Fitting an antibody to the helices and strands of a coil-containing protein

A surface that mixes exposed acids with greasy side chains poses a chemical problem: a binder must cover the hydrocarbon while compensating every polar group it takes out of water. This site, on a target known as Coil containing protein, spans helices, strands and loops.

The target sequence, possibly a single domain, is: MSNPSINPINHYQNQVKKVHEMVESVGFTLDEICTNEWENTYQILDGEEVIFSTKAITITSARPQIRAFVEGYKYRDKEAWKI

The starting antibody Fv is: VH: QVQLVQSGAEVKKPGSSVKVSCKASGGSSGNRNTSWVRQAPGQGLEWMGGIYRILGFANYAQKFQGRVTITADESTSTAYMELSSLRSEDTAVYYCARPDDRRRRLLSILQNIGDIWGQGTTVTVSS VL: QSALTQPASVSASPGQSITISCTGTSSDVGNLKYVSWYQQHPGKAPKLLIFDVSRRHSGVSHRFSGSKSGNTASLTISGLQAEDEADYYCSSTDDDGIYVFGTGTKVTVL

Folding the sequences together gives this model.
Amino acid sequence: MSNPSINPINHYQNQVKKVHEMVESVGFTLDEICTNEWENTYQILDGEEVIFSTKAITITSARPQIRAFVEGYKYRDKEAWKI
Amino acid sequence: QVQLVQSGAEVKKPGSSVKVSCKASGGSSGNRNTSWVRQAPGQGLEWMGGIYRILGFANYAQKFQGRVTITADESTSTAYMELSSLRSEDTAVYYCARPDDRRRRLLSILQNIGDIWGQGTTVTVSS
Amino acid sequence: QSALTQPASVSASPGQSITISCTGTSSDVGNLKYVSWYQQHPGKAPKLLIFDVSRRHSGVSHRFSGSKSGNTASLTISGLQAEDEADYYCSSTDDDGIYVFGTGTKVTVL
């Protein structure tokens, strides 16, 4: 049976929330599209436009690619802000 | 659309166990969790527990803790619910249910119990 | 976990509106974000109408709407029709993934 001092559902929920907050911090949204039993498509949207897409089993497995996109956007946004 | 097909009706004696299967067909749903819900004759719906497949974790209503075991077989897309130490009040229709939201912006796997339901399995416990 | 409290029955004439309440303890409804509503006709499996408090499931009539205020969630059926005669259940969850159903409401169309 599960360890009552560890709640994997709550832990996973917190990880999901952090990934969504990361994407939202740069003004975008994140969608999950279930493509098959073993794979989801994760899309970052600017309004209705898909601007990044990756595939992974879960949102937490997709996090490294999502983080790389967000950090790259932050770097390019800082450069664009320099007039 | 995913369909859930449950195993057939069962008649059981008190003190025995029952294992009901729930096979998913027609592809995958957006949320891969499976819940088990029962309904005694003339009574309301009662959530028994569920399995959160991506976590490999099952959670149970306190009333059923220690008597119910929920498992899943990835290779056959089949979930199972086993209820032990059966009593006459366990006579009910047992449903499996699964959310089907293939595109969503929700932050949680805890959306709902299910929008895809099996046909129900009648379990009768009599002496 | 206690069941959520619903009225045992509600009735109205065709074309009228009804509201079904779903009340829990402060820890059940006040902290739970994922209130859903189900319709069940006799001999059939439940059908999801509303999830996440107010979001209609695909193909559900706009006559069904959901809301929440304080410790009470509500399902409103406007323009009541004969096929709306059924049993209705709310459900809710806590952060630990434990779900509970309401006690159920029988809707009668007069």

HC and LC mark the antibody's heavy and light chains, each numbered sequentially. All structures and binding changes here are computed, not measured. Each mutant is built on the running best and compared with it.

1. Problem: What does HC p.Gly30Lys + p.Ser108Gly + p.Leu110His do across CDR-H1 and CDR-H3? Solution: It comes out far behind in the prediction. Originally, HC Gly30 grazes target Cys34, HC Ser108 has no steady partner, and HC Leu110 rests against target Gln13. The mutant cannot be placed reliably, and the three edits cannot be judged separately.

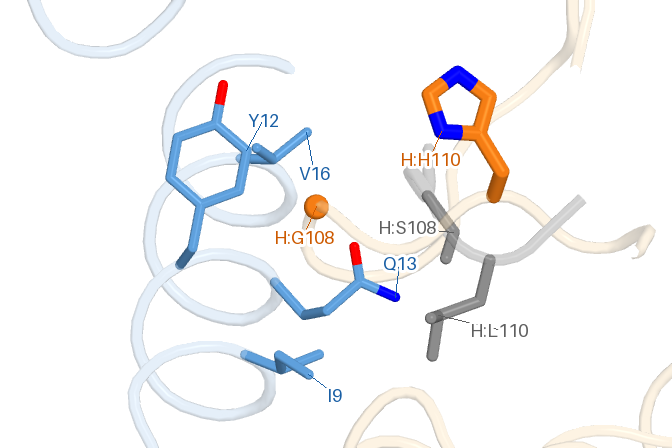
HC p.Leu110His and p.Ser108Gly are overlaid on the earlier pose near target Ile9, Tyr12, Gln13 and Val16, with old side chains gray, new ones orange and target residues blue. The close-ups each come from a single predicted structure, whose polar contacts are dashed; the discussion ignores those that don't recur across predictions.

2. Problem: How does HC p.Gly30Ser fare alone? Solution: The predicted effect is negative, and the binding position becomes uncertain. The glycine's light touch on target Cys34 explains little. Perhaps CDR-H1 needs a backbone shape here that glycine adopts more easily than serine or lysine.

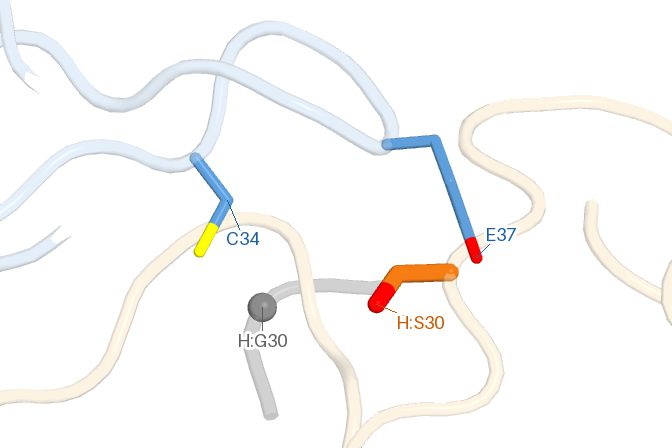
HC p.Gly30Ser is overlaid on the earlier pose beside target Cys34 and Glu37.

3. Problem: What follows from HC p.Arg53Ser in CDR-H2? Solution: The mutant is much less likely to bind, by the model. HC Arg53 lies against target Glu37 and forms a salt bridge with it. Serine has neither the reach nor the charge, which probably explains why no dependable pose emerges.

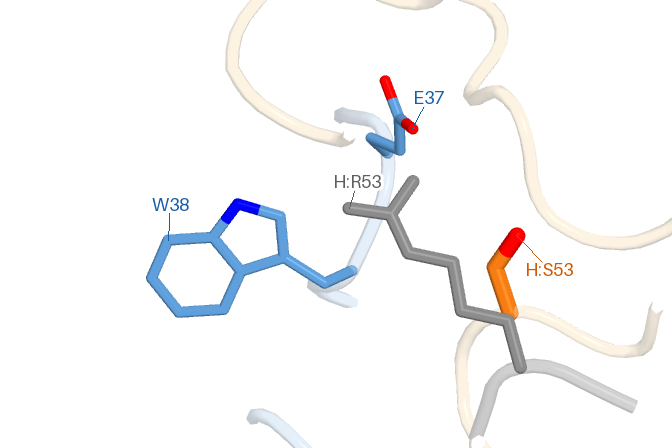
HC p.Arg53Ser is shown with target Glu37 and Trp38.

4. Problem: What about HC p.Arg105Met in CDR-H3? Solution: This edit is expected to reduce affinity sharply. HC Arg105 makes a salt bridge to Asp31 on a target strand, whereas the mutant has no clear placement. Methionine is also long and flexible, so the missing charge is the likely cause.

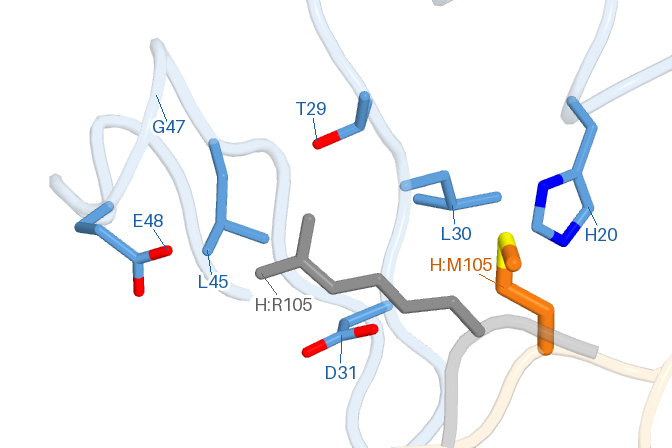
HC p.Arg105Met is shown near target Thr29, Leu30, Asp31 and Leu45.

5. Problem: What does HC p.Phe57Ala do in CDR-H2? Solution: It comes out ahead in the prediction and becomes the running best. The phenylalanine touches target Ser2, Pro8 and Ile9; alanine keeps the last two. Elsewhere, HC Asn31 gains a hydrogen bond to target Asn40. A methyl group seems sufficient at this hydrophobic spot, and removing the ring may let the antibody settle differently.

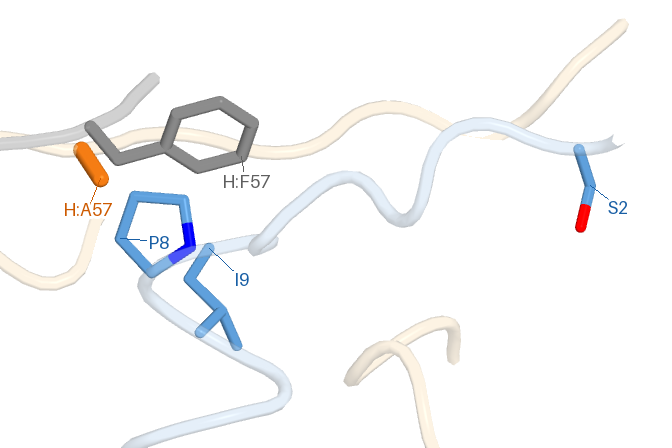
HC p.Phe57Ala is shown with target Ser2, Pro8 and Ile9.

6. Problem: With HC Ala57 in place, how does HC p.Leu106Glu + HC p.Leu110Ile + LC p.Tyr34Phe fare? Solution: The predicted effect is strongly negative. In the running best, HC Leu106 nestles among target Val16, Val19, His20, Leu30 and Ile59, and pairs backbone to backbone with Leu30. Glutamate has only a hydrogen bond from its backbone to target His20. HC position 110 shifts from target Gln13, Val16 and Lys17 to Ile9 and Gln13, while LC position 34 brushes target Gln13 instead of Lys17. New contacts, including hydrogen bonds from HC Ser108 and Ile109 to target Gln13, do not compensate. Placing a charge at a greasy patch is a plausible cause, though that edit is not isolated.

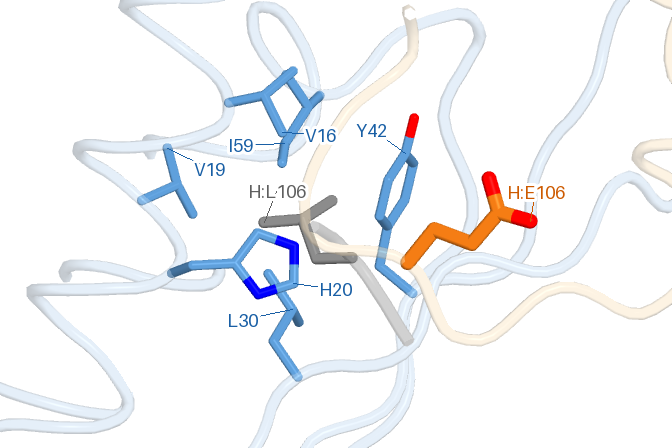
HC p.Leu106Glu is shown among target Val16, Val19, His20, Leu30, Tyr42 and Ile59.

7. Problem: What is the effect of HC p.Tyr52Phe in CDR-H2? Solution: By the model, binding becomes far less likely. HC Tyr52 leans on target Ile9, and removing its hydroxyl leaves the pose unresolved. No hydrogen bond from that hydroxyl to the target is seen, so the contacts do not explain the drop.

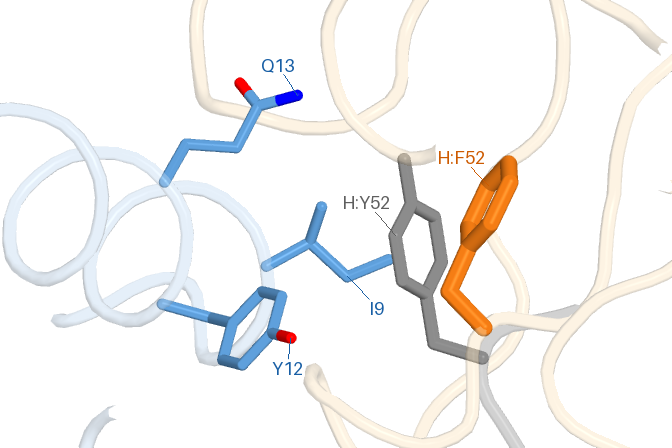
HC p.Tyr52Phe is overlaid on the earlier pose near target Ile9, Tyr12 and Gln13.

8. Problem: What does HC p.Ser28Thr change in CDR-H1? Solution: The prediction is about level, and the running best stays. Serine skims target Cys34 and Thr35, while threonine, with its extra methyl, sits against Cys34 and Asn36. Either small polar side chain appears acceptable.

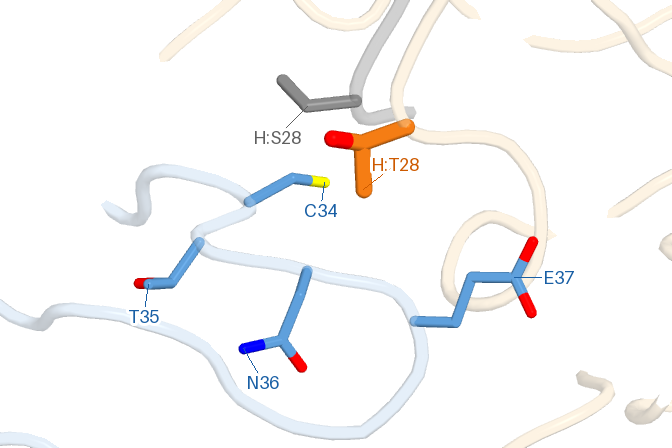
HC p.Ser28Thr is shown with target Cys34, Thr35, Asn36 and Glu37.

9. Problem: How does HC p.Asn31Ser + HC p.Tyr52Phe + LC p.Thr93Asn turn out? Solution: It falls far behind in the prediction, with no trustworthy pose. In the running best, HC Asn31 touches target Glu37 and hydrogen-bonds to Asn40 and the backbones of Asn36 and Glu39. Serine may be too short for that network. However, the edit at HC Tyr52, beside target Ile9, is already unfavorable alone, which clouds the attribution. LC Thr93 has no lasting target contact to lose.

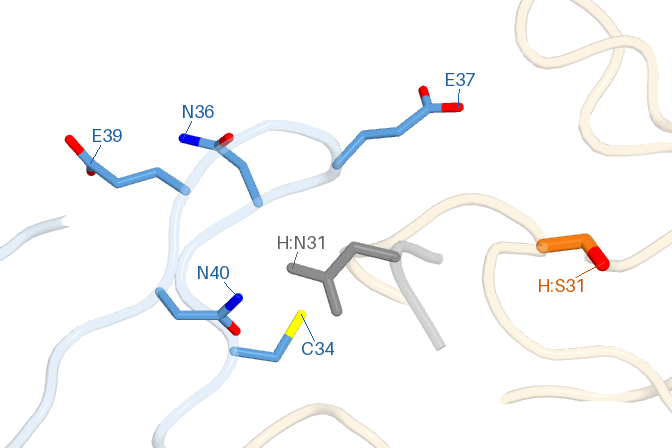
HC p.Asn31Ser is overlaid on the earlier pose with target Cys34, Asn36, Glu37, Glu39 and Asn40.

10. Problem: And HC p.Asn31Arg by itself? Solution: It is expected to reduce affinity. Arginine lies against target Trp38 and gives up the asparagine's hydrogen bonds to Asn36, Glu39 and Asn40. Despite the nearby acids, a compact amide that both donates and accepts hydrogen bonds seems to suit this turn of the target better than a long cation.

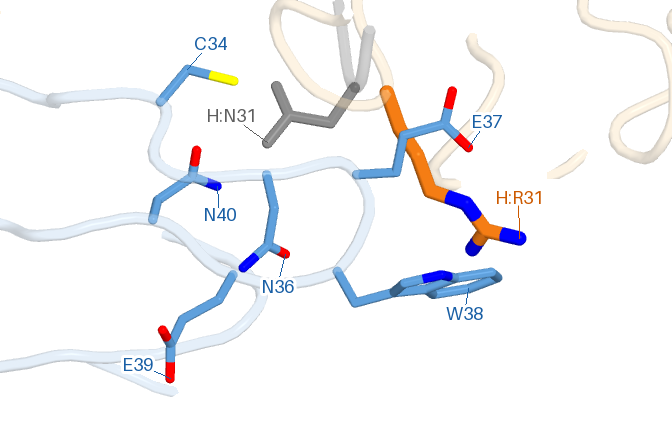
HC p.Asn31Arg is shown with target Asn36, Glu37, Trp38, Glu39 and Asn40.

11. Problem: What comes of HC p.Arg32Thr + p.Ile54Thr + p.Leu106Phe, one edit in each heavy-chain CDR? Solution: The predicted effect is large and negative. HC Arg32 normally forms a salt bridge with target Glu32, touches Cys34 and hydrogen-bonds to Asn40. HC Ile54 covers target Ile57 and Thr58, and HC Leu106 occupies the patch around target Val16. The mutant has no reliable placement; lost charge, added polarity or a bulky ring could each contribute.

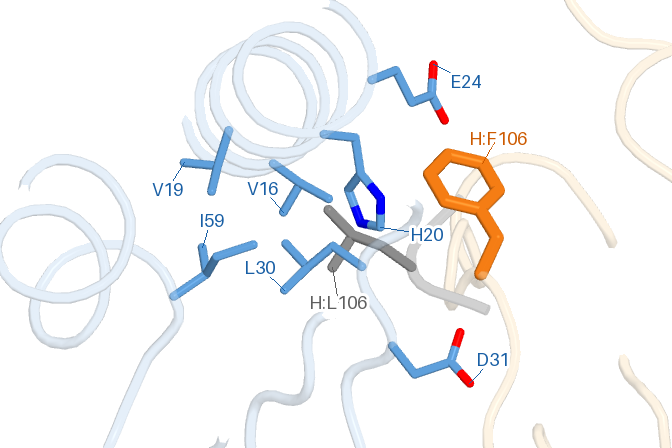
HC p.Leu106Phe is shown near target Val16, Val19, His20, Leu30 and Ile59.

12. Problem: How does the isomer swap HC p.Leu106Ile compare? Solution: It too comes out far behind in the prediction, and its pose is uncertain. Isoleucine matches leucine in size and greasiness but branches closer to the backbone. That may spoil the fit among target Val16, Leu30 and Ile59, or the backbone pairing with Leu30. Shape appears to matter here as well as hydrophobicity.

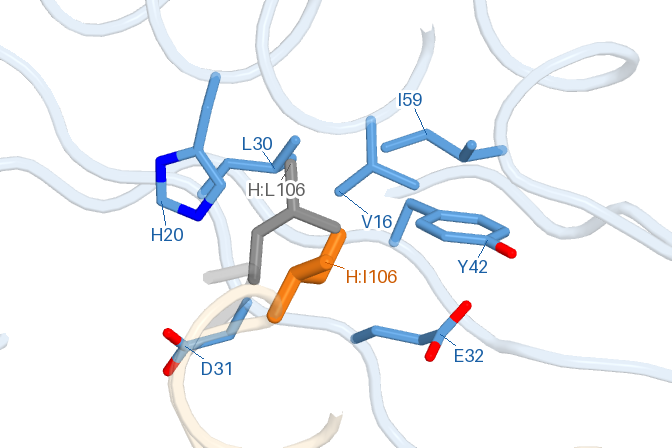
HC p.Leu106Ile is shown near target Val16, His20, Leu30, Glu32 and Ile59.

13. Problem: What happens with LC p.Asp94Phe in CDR-L3? Solution: The model makes this mutant much less likely to bind. The aspartate only grazes target Gln13, yet its replacement leaves no convincing pose. So faint a contact cannot account for the result, and an effect on loop shape is only a guess.

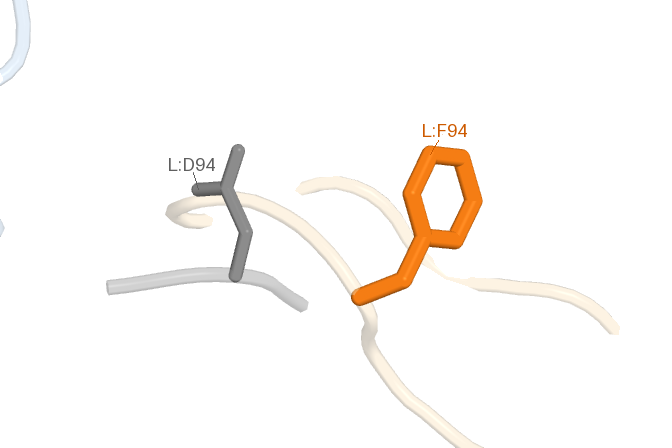
LC p.Asp94Phe is shown with no target residue close enough to draw.

14. Problem: Where does HC p.Ile54Phe + p.Asn59Leu + p.Leu106Arg land? Solution: A steep reduction in affinity is expected, with no settled binding position. The edits replace HC Ile54 against target Ile57 and Thr58, HC Asn59 against target Ile9, and HC Leu106 in its hydrophobic patch. Arginine looks ill suited to that patch, consistent with the other replacements for this leucine, but the two CDR-H2 edits may share responsibility.

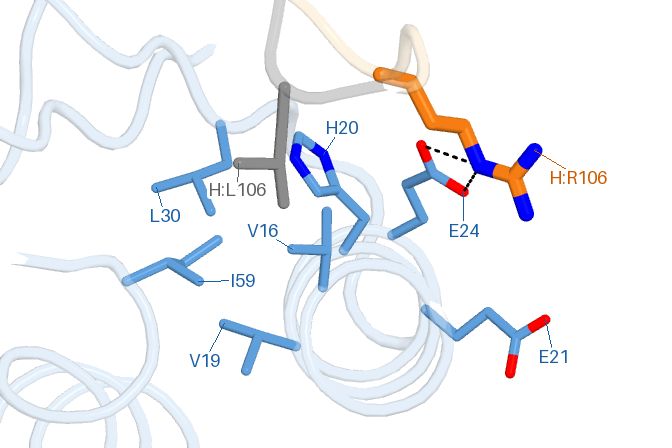
HC p.Leu106Arg is shown near target Val16, Val19, His20, Glu24, Leu30 and Ile59.

15. Problem: What is the result of HC p.Ser29Ile + p.Arg32Gln + p.Leu110His? Solution: This mutant trails badly in the prediction and cannot be positioned with confidence. HC Ser29 only brushes target Cys34, but glutamine cannot reproduce the salt bridge from HC Arg32 to target Glu32. Histidine also puts a polar ring where HC Leu110 lies along target Gln13, Val16 and Lys17. Either change could matter, and neither is tested alone.

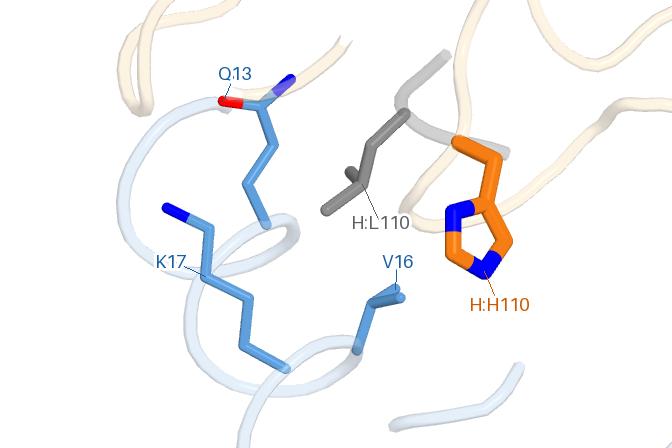
HC p.Leu110His is overlaid on the earlier pose with target Gln13, Val16 and Lys17.

16. Problem: What does HC p.Ser28Thr + p.Tyr52Phe + p.Arg102Gly do? Solution: It is expected to enhance affinity and becomes the running best. HC Thr28 rests on target Asn36, and the ring at HC position 52 moves from target Ile9 to Tyr12. HC Arg102 only skims target Glu32 and Cys34, and glycine similarly skims Glu32 and Ile33. Meanwhile, HC Asp101 gains packing and a backbone pairing with target Cys34, and HC Arg32 gains a hydrogen bond to the backbone of target Glu32. Glycine may help CDR-H3 lie along the strand, but it is never tested alone. Since the other two edits are individually neutral and unfavorable, the credit belongs to the combination.

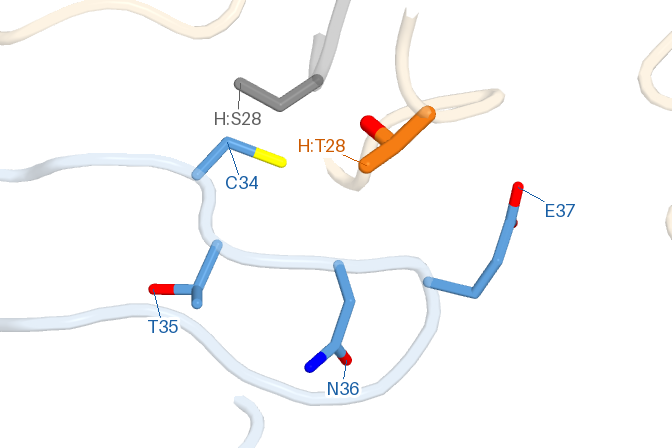
HC p.Ser28Thr is shown with target Cys34, Thr35, Asn36 and Glu37.

The overall best carries HC p.Ser28Thr + p.Tyr52Phe + p.Phe57Ala + p.Arg102Gly, with LC unchanged. It comes out far ahead of the start in the prediction, and its modelled interface is moderately confident.

Its sequence is: VH: QVQLVQSGAEVKKPGSSVKVSCKASGGTSGNRNTSWVRQAPGQGLEWMGGIFRILGAANYAQKFQGRVTITADESTSTAYMELSSLRSEDTAVYYCARPDDGRRRLLSILQNIGDIWGQGTTVTVSS VL: QSALTQPASVSASPGQSITISCTGTSSDVGNLKYVSWYQQHPGKAPKLLIFDVSRRHSGVSHRFSGSKSGNTASLTISGLQAEDEADYYCSSTDDDGIYVFGTGTKVTVL

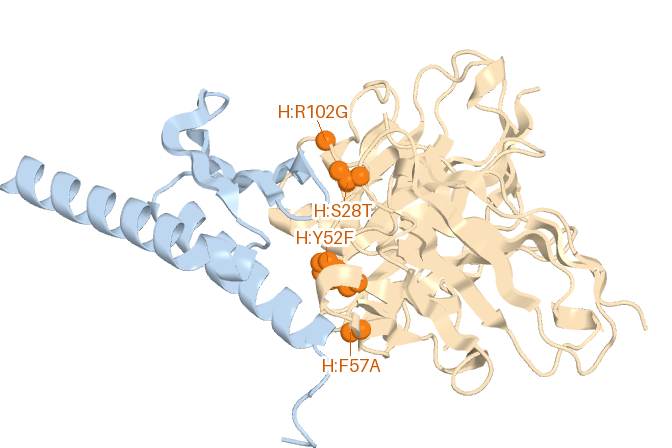
The final complex shows the target in pale blue, the binder in pale orange and the side chains that differ from the start as orange spheres.

For this target, the predictions favor positive side chains facing its acids: HC Arg53 at target Glu37, HC Arg103 and Arg105 at target Asp31, and HC Arg32 at target Glu32. The evidence is most direct for HC Arg53 and Arg105. They also favor CDR-H3 pairing with the target strand backbone at Leu30, Glu32 and Cys34, and leucine specifically at HC position 106, against target Val16, Leu30 and Ile59.

Around the target's Asn36 to Asn40 stretch, the predictions prefer glycine at HC position 30 and asparagine at HC position 31. Alanine beats phenylalanine at HC position 57, beside target Pro8 and Ile9. With less direct support, they favor keeping HC Ile54 against target Ile57 and HC Leu110 along the target helix. The changes to avoid are neutralizing the salt-bridging arginines, altering the shape or polarity of HC Leu106, putting phenylalanine at LC position 94, and using HC Phe52 without its accompanying edits.